The target was diaminopimelate dehydrogenase from Marinobacter.

Target sequence: MTDQIRVAIAGYGNLGRGVEASLAQNPDMELICVFSRRDSASVTLLDRKVPVYAMADVEQYQDEVDVMILCGGSKADLPEQGPYLTQFFNTVDSFDTHAKVNEHFAALNDAAQKSGNIALLAAGWDPGLASLNRLFGETILPESNTDTDTQNKQIIECSLALGSNFEFTARVLVAYARAVFRLARSGEIGAKTVFDVAPGLLSPKSPSQLRKELL

Starting minibinder sequence: SEYVLKEVRLSEPDDDPPLFRALAAQALFLARVLNLRIGETLEVTFTVRRGGRTQIYVFVFERRPPQ

The predicted pose of the binder on its target:
Amino acid sequence: MTDQIRVAIAGYGNLGRGVEASLAQNPDMELICVFSRRDSASVTLLDRKVPVYAMADVEQYQDEVDVMILCGGSKADLPEQGPYLTQFFNTVDSFDTHAKVNEHFAALNDAAQKSGNIALLAAGWDPGLASLNRLFGETILPESNTDTDTQNKQIIECSLALGSNFEFTARVLVAYARAVFRLARSGEIGAKTVFDVAPGLLSPKSPSQLRKELL
Amino acid sequence: SEYVLKEVRLSEPDDDPPLFRALAAQALFLARVLNLRIGETLEVTFTVRRGGRTQIYVFVFERRPPQ
């Protein structure tokens, strides 16, 4: 009997490698496999015991994976891969093409509603955690105006220094994969963003632990 | 494991304690979501622009082993 969340990675570039490394830091999660369009012999994982399968074969693993983390490119891969993979899996991505985020949401929502899955999109640094920081800033910090006058506008920019950008995004994706698993178990379906996820769902701690340790 | 506020750097003396506390809390939230390794540090820089004024707040968090 395993308590671990069973995770797969779709696409193994810098982001996929970062996700693999981040999953190893999360004892409540297990990397089951990686899917790639490249020949499996040409893909070398950090943990060599984890199998690499062809992207074309994803459907065979539907019952073995709780959440799929999509590590493909936002322009070249995710518009097609997202809706396709969500037919079989709960998914999380770090889609970052701002001008097309509503289109991506609509396509994911259609696929996720039809399949009974969750597709959590844009769960990286920016968009993602930075979007939450902006929301928190706007709601907690006074800001003044309803007009175009920038004199009253407050702008809060946030930057982080920790390894590479892929390392940031990978850690965020893994935290939100935990949230996706929990939301799916509660019966949620459809497309979601970071704005739809209670912060407590990101933590491996129980609600009781969070109340005791963080309040 | 504990997240410790190791360092704070400000471009100007703090003249808005509620803002300072809100930004520190946001920085801590980021450190927790990023799940730092033991001994790893996260530097979070907020640049706040309002009324032609720019203020920079830097928070450095480190994850330390539990005592």
């Amino acid at each position: 009997m395993t308590d671990q969340i069973r995770v797969a990675i779709a696409g193994y570039g810098n982001l996929g490698r970062g996700v693999e490394a981040s999953l190893a830091q999360n004892p409540d999660m297990e990397l089951i496999c990686v899917f790639s369009r490249r020949d499996s012999a040409s893909v070398t994982l950090l943990d060599r015991k984890v199998p690499v399968y062809a992207m074309a074969d994803v459907e065979q693993y539907q019952d073995e994976v709780d959440v799929m983390i999509l590590c493909g490119g936002s322009k070249a891969d995710l518009p097609e891969q997202g809706p396709y993979l969500t037919q079989f899996f709960n998914t999380v991505d770090s889609f970052d093409t701002h001008a097309k985020v509503n289109e991506h949401f609509a396509a994911l929502n259609d696929a996720a509603q039809k399949s009974g899955n969750i597709a959590l999109l844009a769960a990286g640094w920016d968009p993602g955690l930075a979007s939450l920081n902006r929301l928190f800033g706007e709601t907690i910090l006074p800001e003044s105006n309803t007009d175009t006058d920038t004199q009253n506008k407050q702008i809060i920019e946030c930057s982080l220094a920790l390894g590479s950008n892929f390392e940031f995004t990978a850690r965020v994706l893994v935290a939100y994969a935990r949230a996706v698993f929990r939301l799916a178990r509660s019966g949620e379906i459809g497309a979601k963003t970071v704005f739809d996820v209670a912060p407590g769902l990101l933590s491996p701690k129980s609600p009781s632990q969070l109340r005791k340790e963080l309040l | 494991s504990e997240y410790v506020l190791k360092e704070v750097r400000l471009s100007e003396p703090d003249d808005d304690p509620p803002l300072f506390r809100a930004l520190a809390a946001q920085a801590l939230f980021l450190a927790r979501v990023l799940n730092l390794r033991i001994g790893e540090t996260l530097e979070v820089t907020f640049t706040v622009r309002r009324g032609g004024r720019t203020q920079i707040y830097v928070f450095v968090f480190e994850r330390r082993p539990p005592q």

All structures and binding effects described here were predicted by computation, and none was measured.

## Step 1: L23V and F29D

Both mutations fell in the binder's helix, where Leu23 grazed target Ile156 and Phe29 rested against target Leu129 and Pro199. Predicted affinity decreased sharply, and the starting design remained the current lead. The variant could not be placed reliably on the target. A charged aspartate probably suited this nonpolar patch poorly, although the two mutations were not separated.

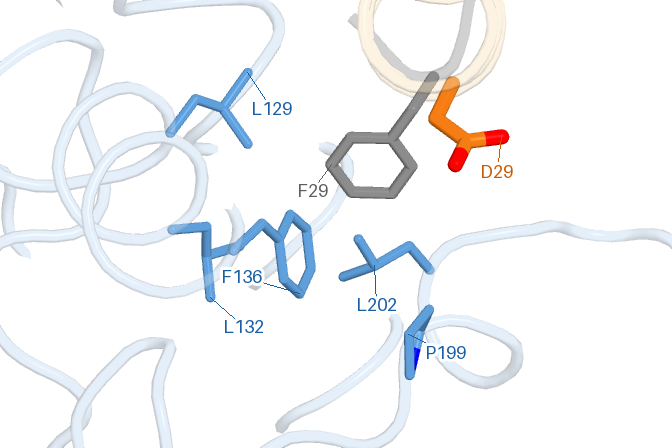
F29D is shown near target Leu129, Leu132, Phe136, Pro199 and Leu202, with the old side chain in gray, the new one in orange and target residues in blue. Here and below, any dashes link polar atoms that lie close in one sampled model; some don't hold up in repeat predictions, and the text doesn't count them.

## Step 2: T47I

Thr47, in the binder's second strand, shared a backbone hydrogen bond with target Glu157. Isoleucine was predicted to be beneficial, and T47I was carried forward. The backbone bond persisted, while binder Arg37 lost its salt bridge to target Glu167. These contacts did not explain the gain, though isoleucine's preference for strand geometry may have helped.

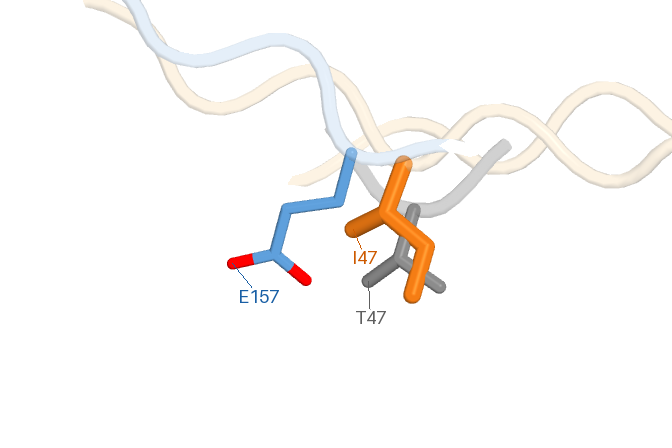
T47I is shown beside target Glu157.

## Step 3: F29R and L34F

In the binder's helix, Phe29 contacted target Leu129, Leu132, Pro199 and Leu202, while Leu34 lay against target Arg171 and hydrogen-bonded to it through the backbone. Together the mutations were predicted to be strongly deleterious, and both were dropped. No dependable binding geometry emerged. Charge on a hydrophobic surface, crowding by the new ring, or both could have been responsible.

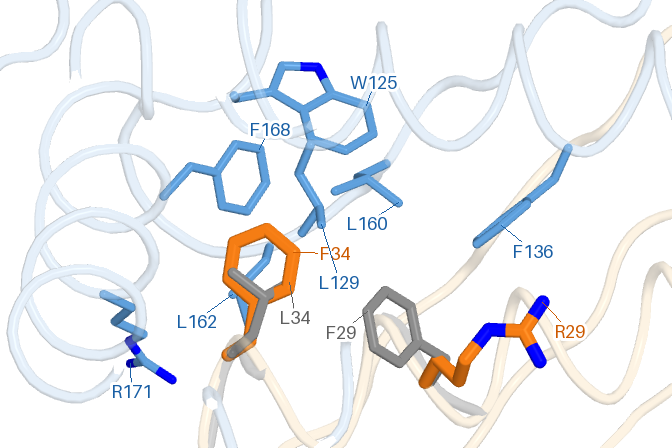
L34F and F29R are overlaid on the earlier design's pose, near target Trp125, Leu129, Phe136, Phe168 and Arg171.

## Step 4: T45W

Binder Thr45 paired with target Ser159 through the backbones of their strands. With tryptophan, predicted affinity decreased, so threonine stayed. The backbone bond survived, leaving no clear explanation in the contacts. The large ring may have been awkward to accommodate, and it found no new packing in return.

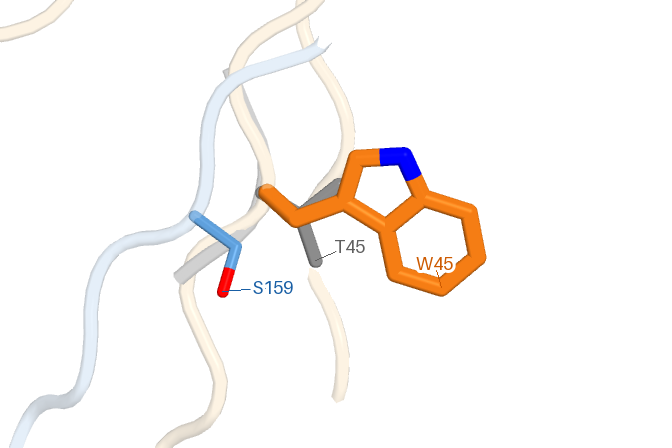
T45W is shown beside target Ser159.

## Step 5: L34F and E43D

Binder Leu34 touched target Arg171 from the helix, and binder Glu43 made a backbone hydrogen bond with target Ala161 from the second strand. The pair was predicted to be highly deleterious, leaving the current lead unchanged. The bound arrangement was too uncertain to read. L34F had now appeared in two large losses, suggesting a poor fit for the ring, but each time another mutation could have contributed.

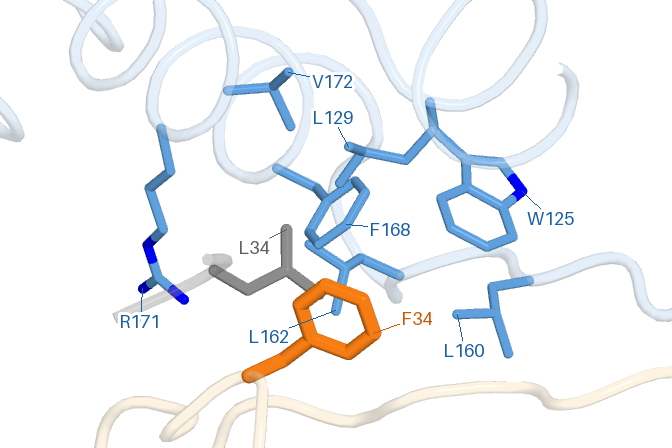
L34F is shown among target Trp125, Leu129, Leu160, Leu162, Phe168, Arg171 and Val172.

## Step 6: L30N

Leu30 of the binder's helix sat against target Trp125, Leu129 and Asn133. Predicted affinity increased with asparagine, and this variant became the current lead.

Asn30 contacted target Leu129 and Leu160 and hydrogen-bonded to target Asn133. Binder Gln26, one turn away, gained hydrogen bonds to both the side chain and backbone of that same residue. Binder Leu34 reached target Leu129, while binder Leu19, Phe29 and Leu42 each lost a packing contact. A side chain smaller than leucine may have let the helix settle more comfortably, with the hydrogen bonds as a possible further contribution.

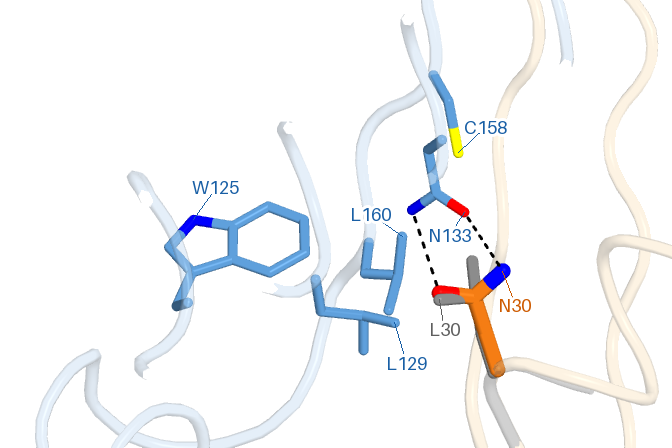
L30N is shown with target Trp125, Leu129, Asn133, Cys158 and Leu160.

## Step 7: V44Y

Val44, on the binder's second strand, leaned on target Leu160. Tyrosine was predicted to be neutral and was not kept. Its ring reached target Trp125 and Cys158, and it hydrogen-bonded to target Asn133. However, binder Gln26 lost one bond to Asn133 and its contact with target Phe136, so gains and losses may have cancelled.

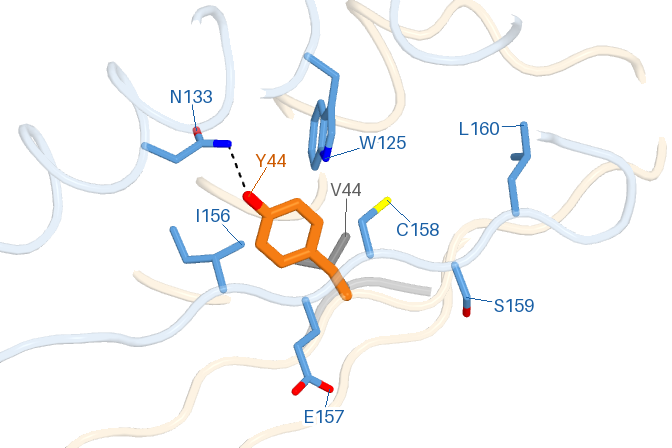
V44Y is shown near target Trp125, Asn133, Cys158 and Leu160.

## Step 8: G52Y

Gly52, in a binder loop, made only glancing contact with target Gln151. Predicted affinity was essentially unchanged by tyrosine, and glycine was retained. Tyr52 lay against Gln151 and hydrogen-bonded to target Thr150. Such contacts at the edge of the interface may have offered little over contact with water.

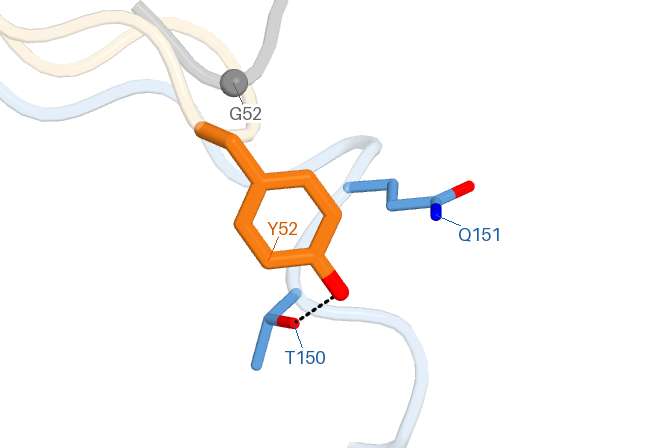
G52Y is shown beside target Thr150 and Gln151.

## Step 9: L42Q

Leu42, in the binder's second strand, made a hydrophobic contact with target Leu160. Glutamine caused a large decrease in predicted affinity and was discarded. Gln42 still touched Leu160, reached target Phe168 and hydrogen-bonded to the backbone of target Ala161, while binder Gln26 lost both bonds to target Asn133. The cost of removing water from an amide between nonpolar side chains probably outweighed the added contacts.

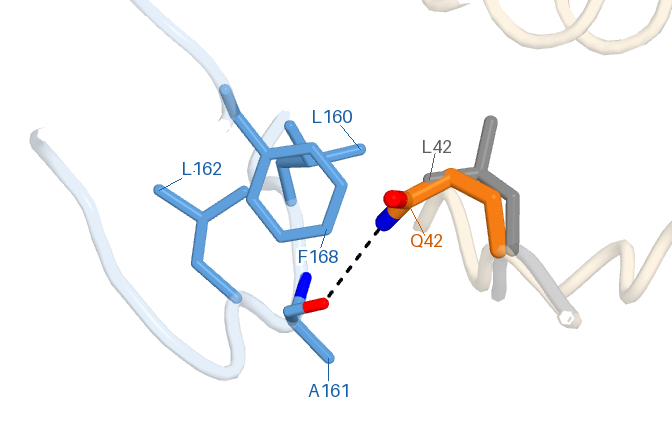
L42Q is shown with target Leu160, Ala161, Leu162 and Phe168.

## Step 10: T45S

Binder Thr45 was joined to target Ser159 by a backbone hydrogen bond. The change to serine was predicted to be neutral, and the current lead stood. Ser45 made its backbone bond with target Glu157 instead. The position seemed to serve mainly in strand pairing, which either small side chain could support.

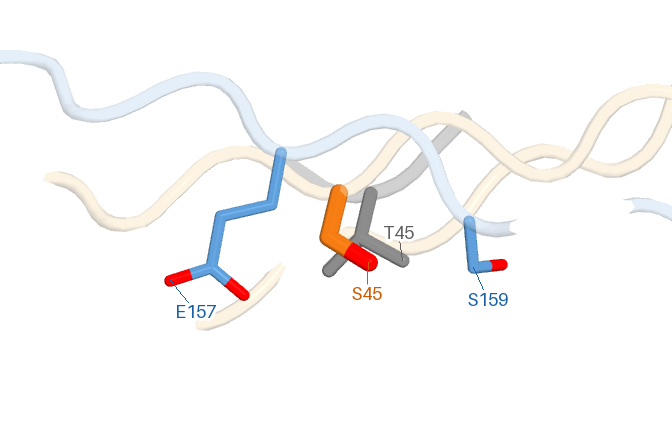
T45S is shown beside target Glu157 and Ser159.

## Step 11: L34A

Binder Leu34 nestled among target Leu129, Phe168 and Arg171. Trimming it to alanine was predicted to be severely deleterious, so leucine stayed. Ala34 kept the Phe168 contact and the backbone hydrogen bond to Arg171, but no longer packed against Leu129 or Arg171. Contacts also shifted along the helix, including loss of the bonds from binder Gln26 to target Asn133. A methyl group was probably too small to fill the space.

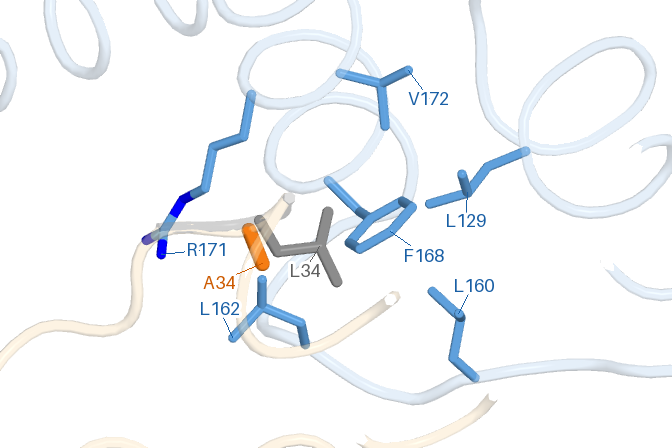
L34A is shown among target Leu129, Leu160, Leu162, Phe168, Arg171 and Val172.

## Step 12: L42V

Binder Leu42, which rested on target Leu160, was shortened to valine. Predicted affinity held about level, and the mutation was not adopted. Val42 only brushed target Leu160, Ala161 and Leu162, and several helix contacts rearranged. Set beside L42Q, this suggested that staying nonpolar mattered more here than packing closely.

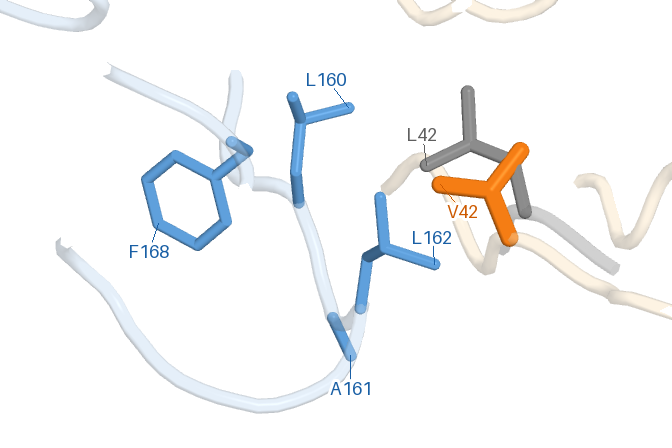
L42V is shown with target Leu160, Ala161, Leu162 and Phe168.

## Step 13: E2Y and F29L

Glu2, in the binder's first strand, had no lasting contact with the target, whereas binder Phe29 now lay against target Leu132, Phe136, Pro199 and Leu202. Predicted affinity decreased greatly, and neither mutation was kept. Tyr2 found no stable partner, and Leu29 retained only Phe136. Lost packing at position 29 was the likelier cause, although E2Y could have shared in the effect.

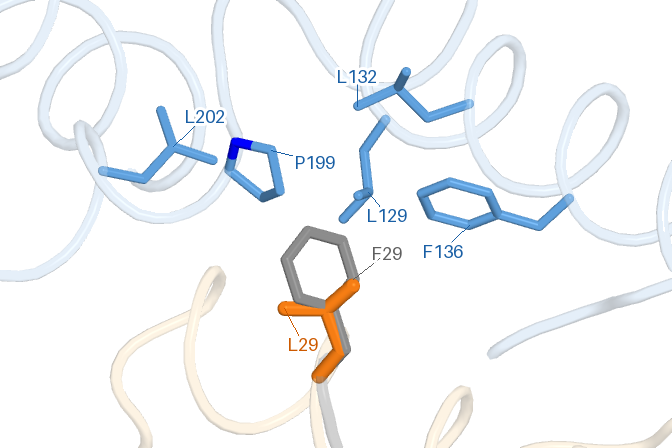
F29L is shown near target Leu129, Leu132, Phe136, Pro199 and Leu202.

## Step 14: E43S

Binder Glu43 met target Ala161 through a backbone hydrogen bond. Serine was predicted to be neutral, and glutamate remained. Ser43 made the same bond, suggesting that neither the length nor the charge of the side chain mattered much.

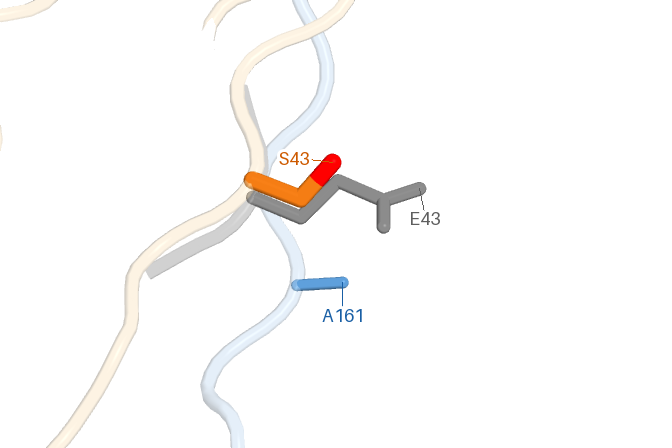
E43S is shown beside target Ala161.

## Step 15: E2M

Binder Glu2, which had no consistent target partner, became methionine. Predicted affinity stayed about the same, and the current lead was retained. Met2 also lacked a steady contact, but the binder shifted, exchanging several helix contacts and gaining a backbone bond between its Thr41 and target Ala161. Nothing at position 2 explained the shift.

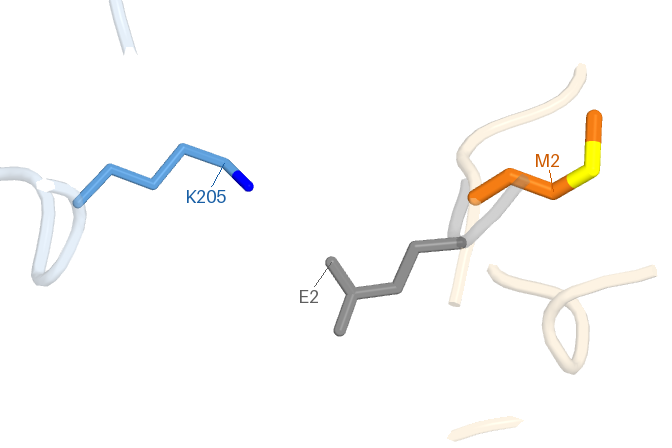
E2M is shown with target Lys205.

## Step 16: N30V

Binder Asn30 touched target Leu129 and Leu160 and hydrogen-bonded to target Asn133. Valine was predicted to be neutral, and asparagine was kept. Val30 contacted target Trp125 and Leu129, and the hydrogen bonds to Asn133 from binder positions 26 and 30 disappeared. Those bonds therefore looked replaceable, and the earlier gain from L30N may have owed more to reduced size than to polarity.

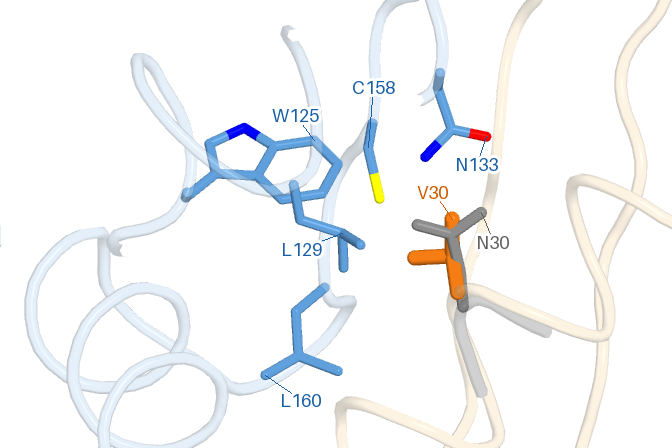
N30V is shown with target Trp125, Leu129, Asn133, Cys158 and Leu160.

## Step 17: V44I and F46W

On one face of the binder's second strand, Val44 contacted target Leu160, and Phe46 contacted target Ile156 and Cys158. Enlarging both was predicted to be beneficial, and the variant became the current lead.

Both positions kept their partners, while Ile44 added target Cys158 and Trp46 extended to target Asn133 and Phe136. Binder Phe29 exchanged target Phe136 for Leu129, and binder Leu19 regained target Leu141. Fuller packing between the target's strand and helix probably accounted for the gain, though neither mutation was tested alone.

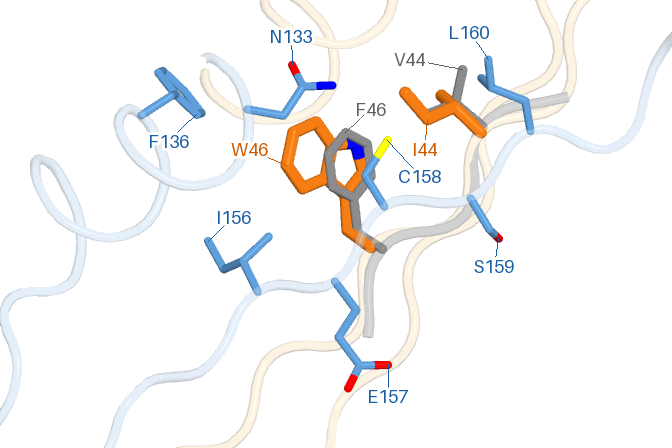
F46W and V44I are shown near target Asn133, Phe136, Ile156, Cys158 and Leu160.

## Step 18: F29L

In the current lead, binder Phe29 covered target Leu129, Pro199 and Leu202. Leucine on its own was predicted to be deleterious and was rejected. Leu29 held no persistent target contact, and binder Arg37 lost a hydrogen bond to target Gln25. Hydrophobicity alone appeared insufficient without the reach and breadth of the aromatic ring.

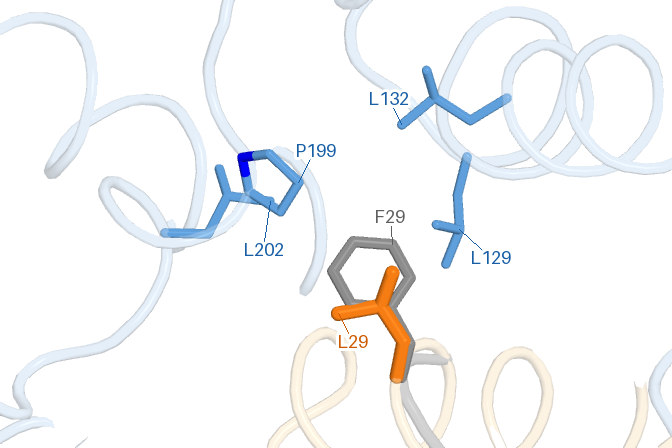
F29L is shown near target Leu129, Leu132, Pro199 and Leu202.

## Final design

The best design came from step 17 and carried L30N, V44I, F46W and T47I. Its predicted affinity was far above that of the starting design, and its interface was modelled with confidence.

Final sequence: SEYVLKEVRLSEPDDDPPLFRALAAQALFNARVLNLRIGETLEITWIVRRGGRTQIYVFVFERRPPQ

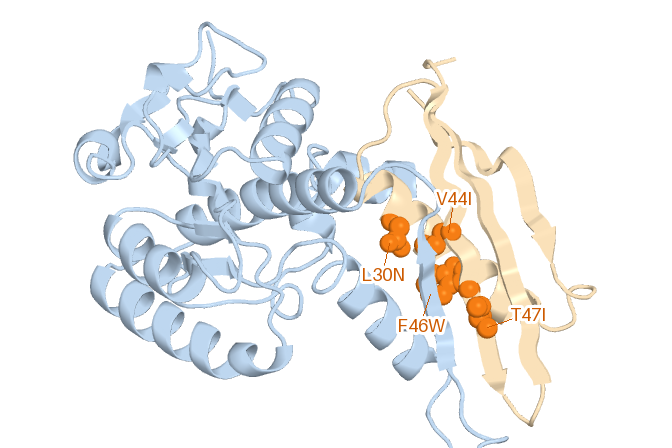
The whole final complex is shown with the target in pale blue, the binder in pale orange and side chains that differ from the start as orange spheres.

## What the target wanted from a binder

The predictions favored a binder strand paired along target Ile155 to Ala161, beside a helix covering a largely hydrophobic surface. On that helix, they favored phenylalanine at position 29, facing target Leu129, Pro199 and Leu202, and leucine at 34, against target Phe168 and Arg171. Position 30, near target Asn133, did best with a compact residue, either asparagine or valine.

On the binder's strand, the predictions favored a nonpolar residue at 42 and the combination of isoleucine at 44 and tryptophan at 46. Positions 43, 45 and 47 supplied backbone hydrogen bonds. Serine was tolerated at the first two, and isoleucine was preferred to threonine at the third.

The predictions argued against shrinking binder Phe29 or Leu34, or placing a polar amide at 42 or a bulky ring at 45. Charge at 29 and phenylalanine at 34 also looked unfavorable, though they were seen only in double mutants. Extra hydrogen bonds alone were no dependable route to higher predicted affinity.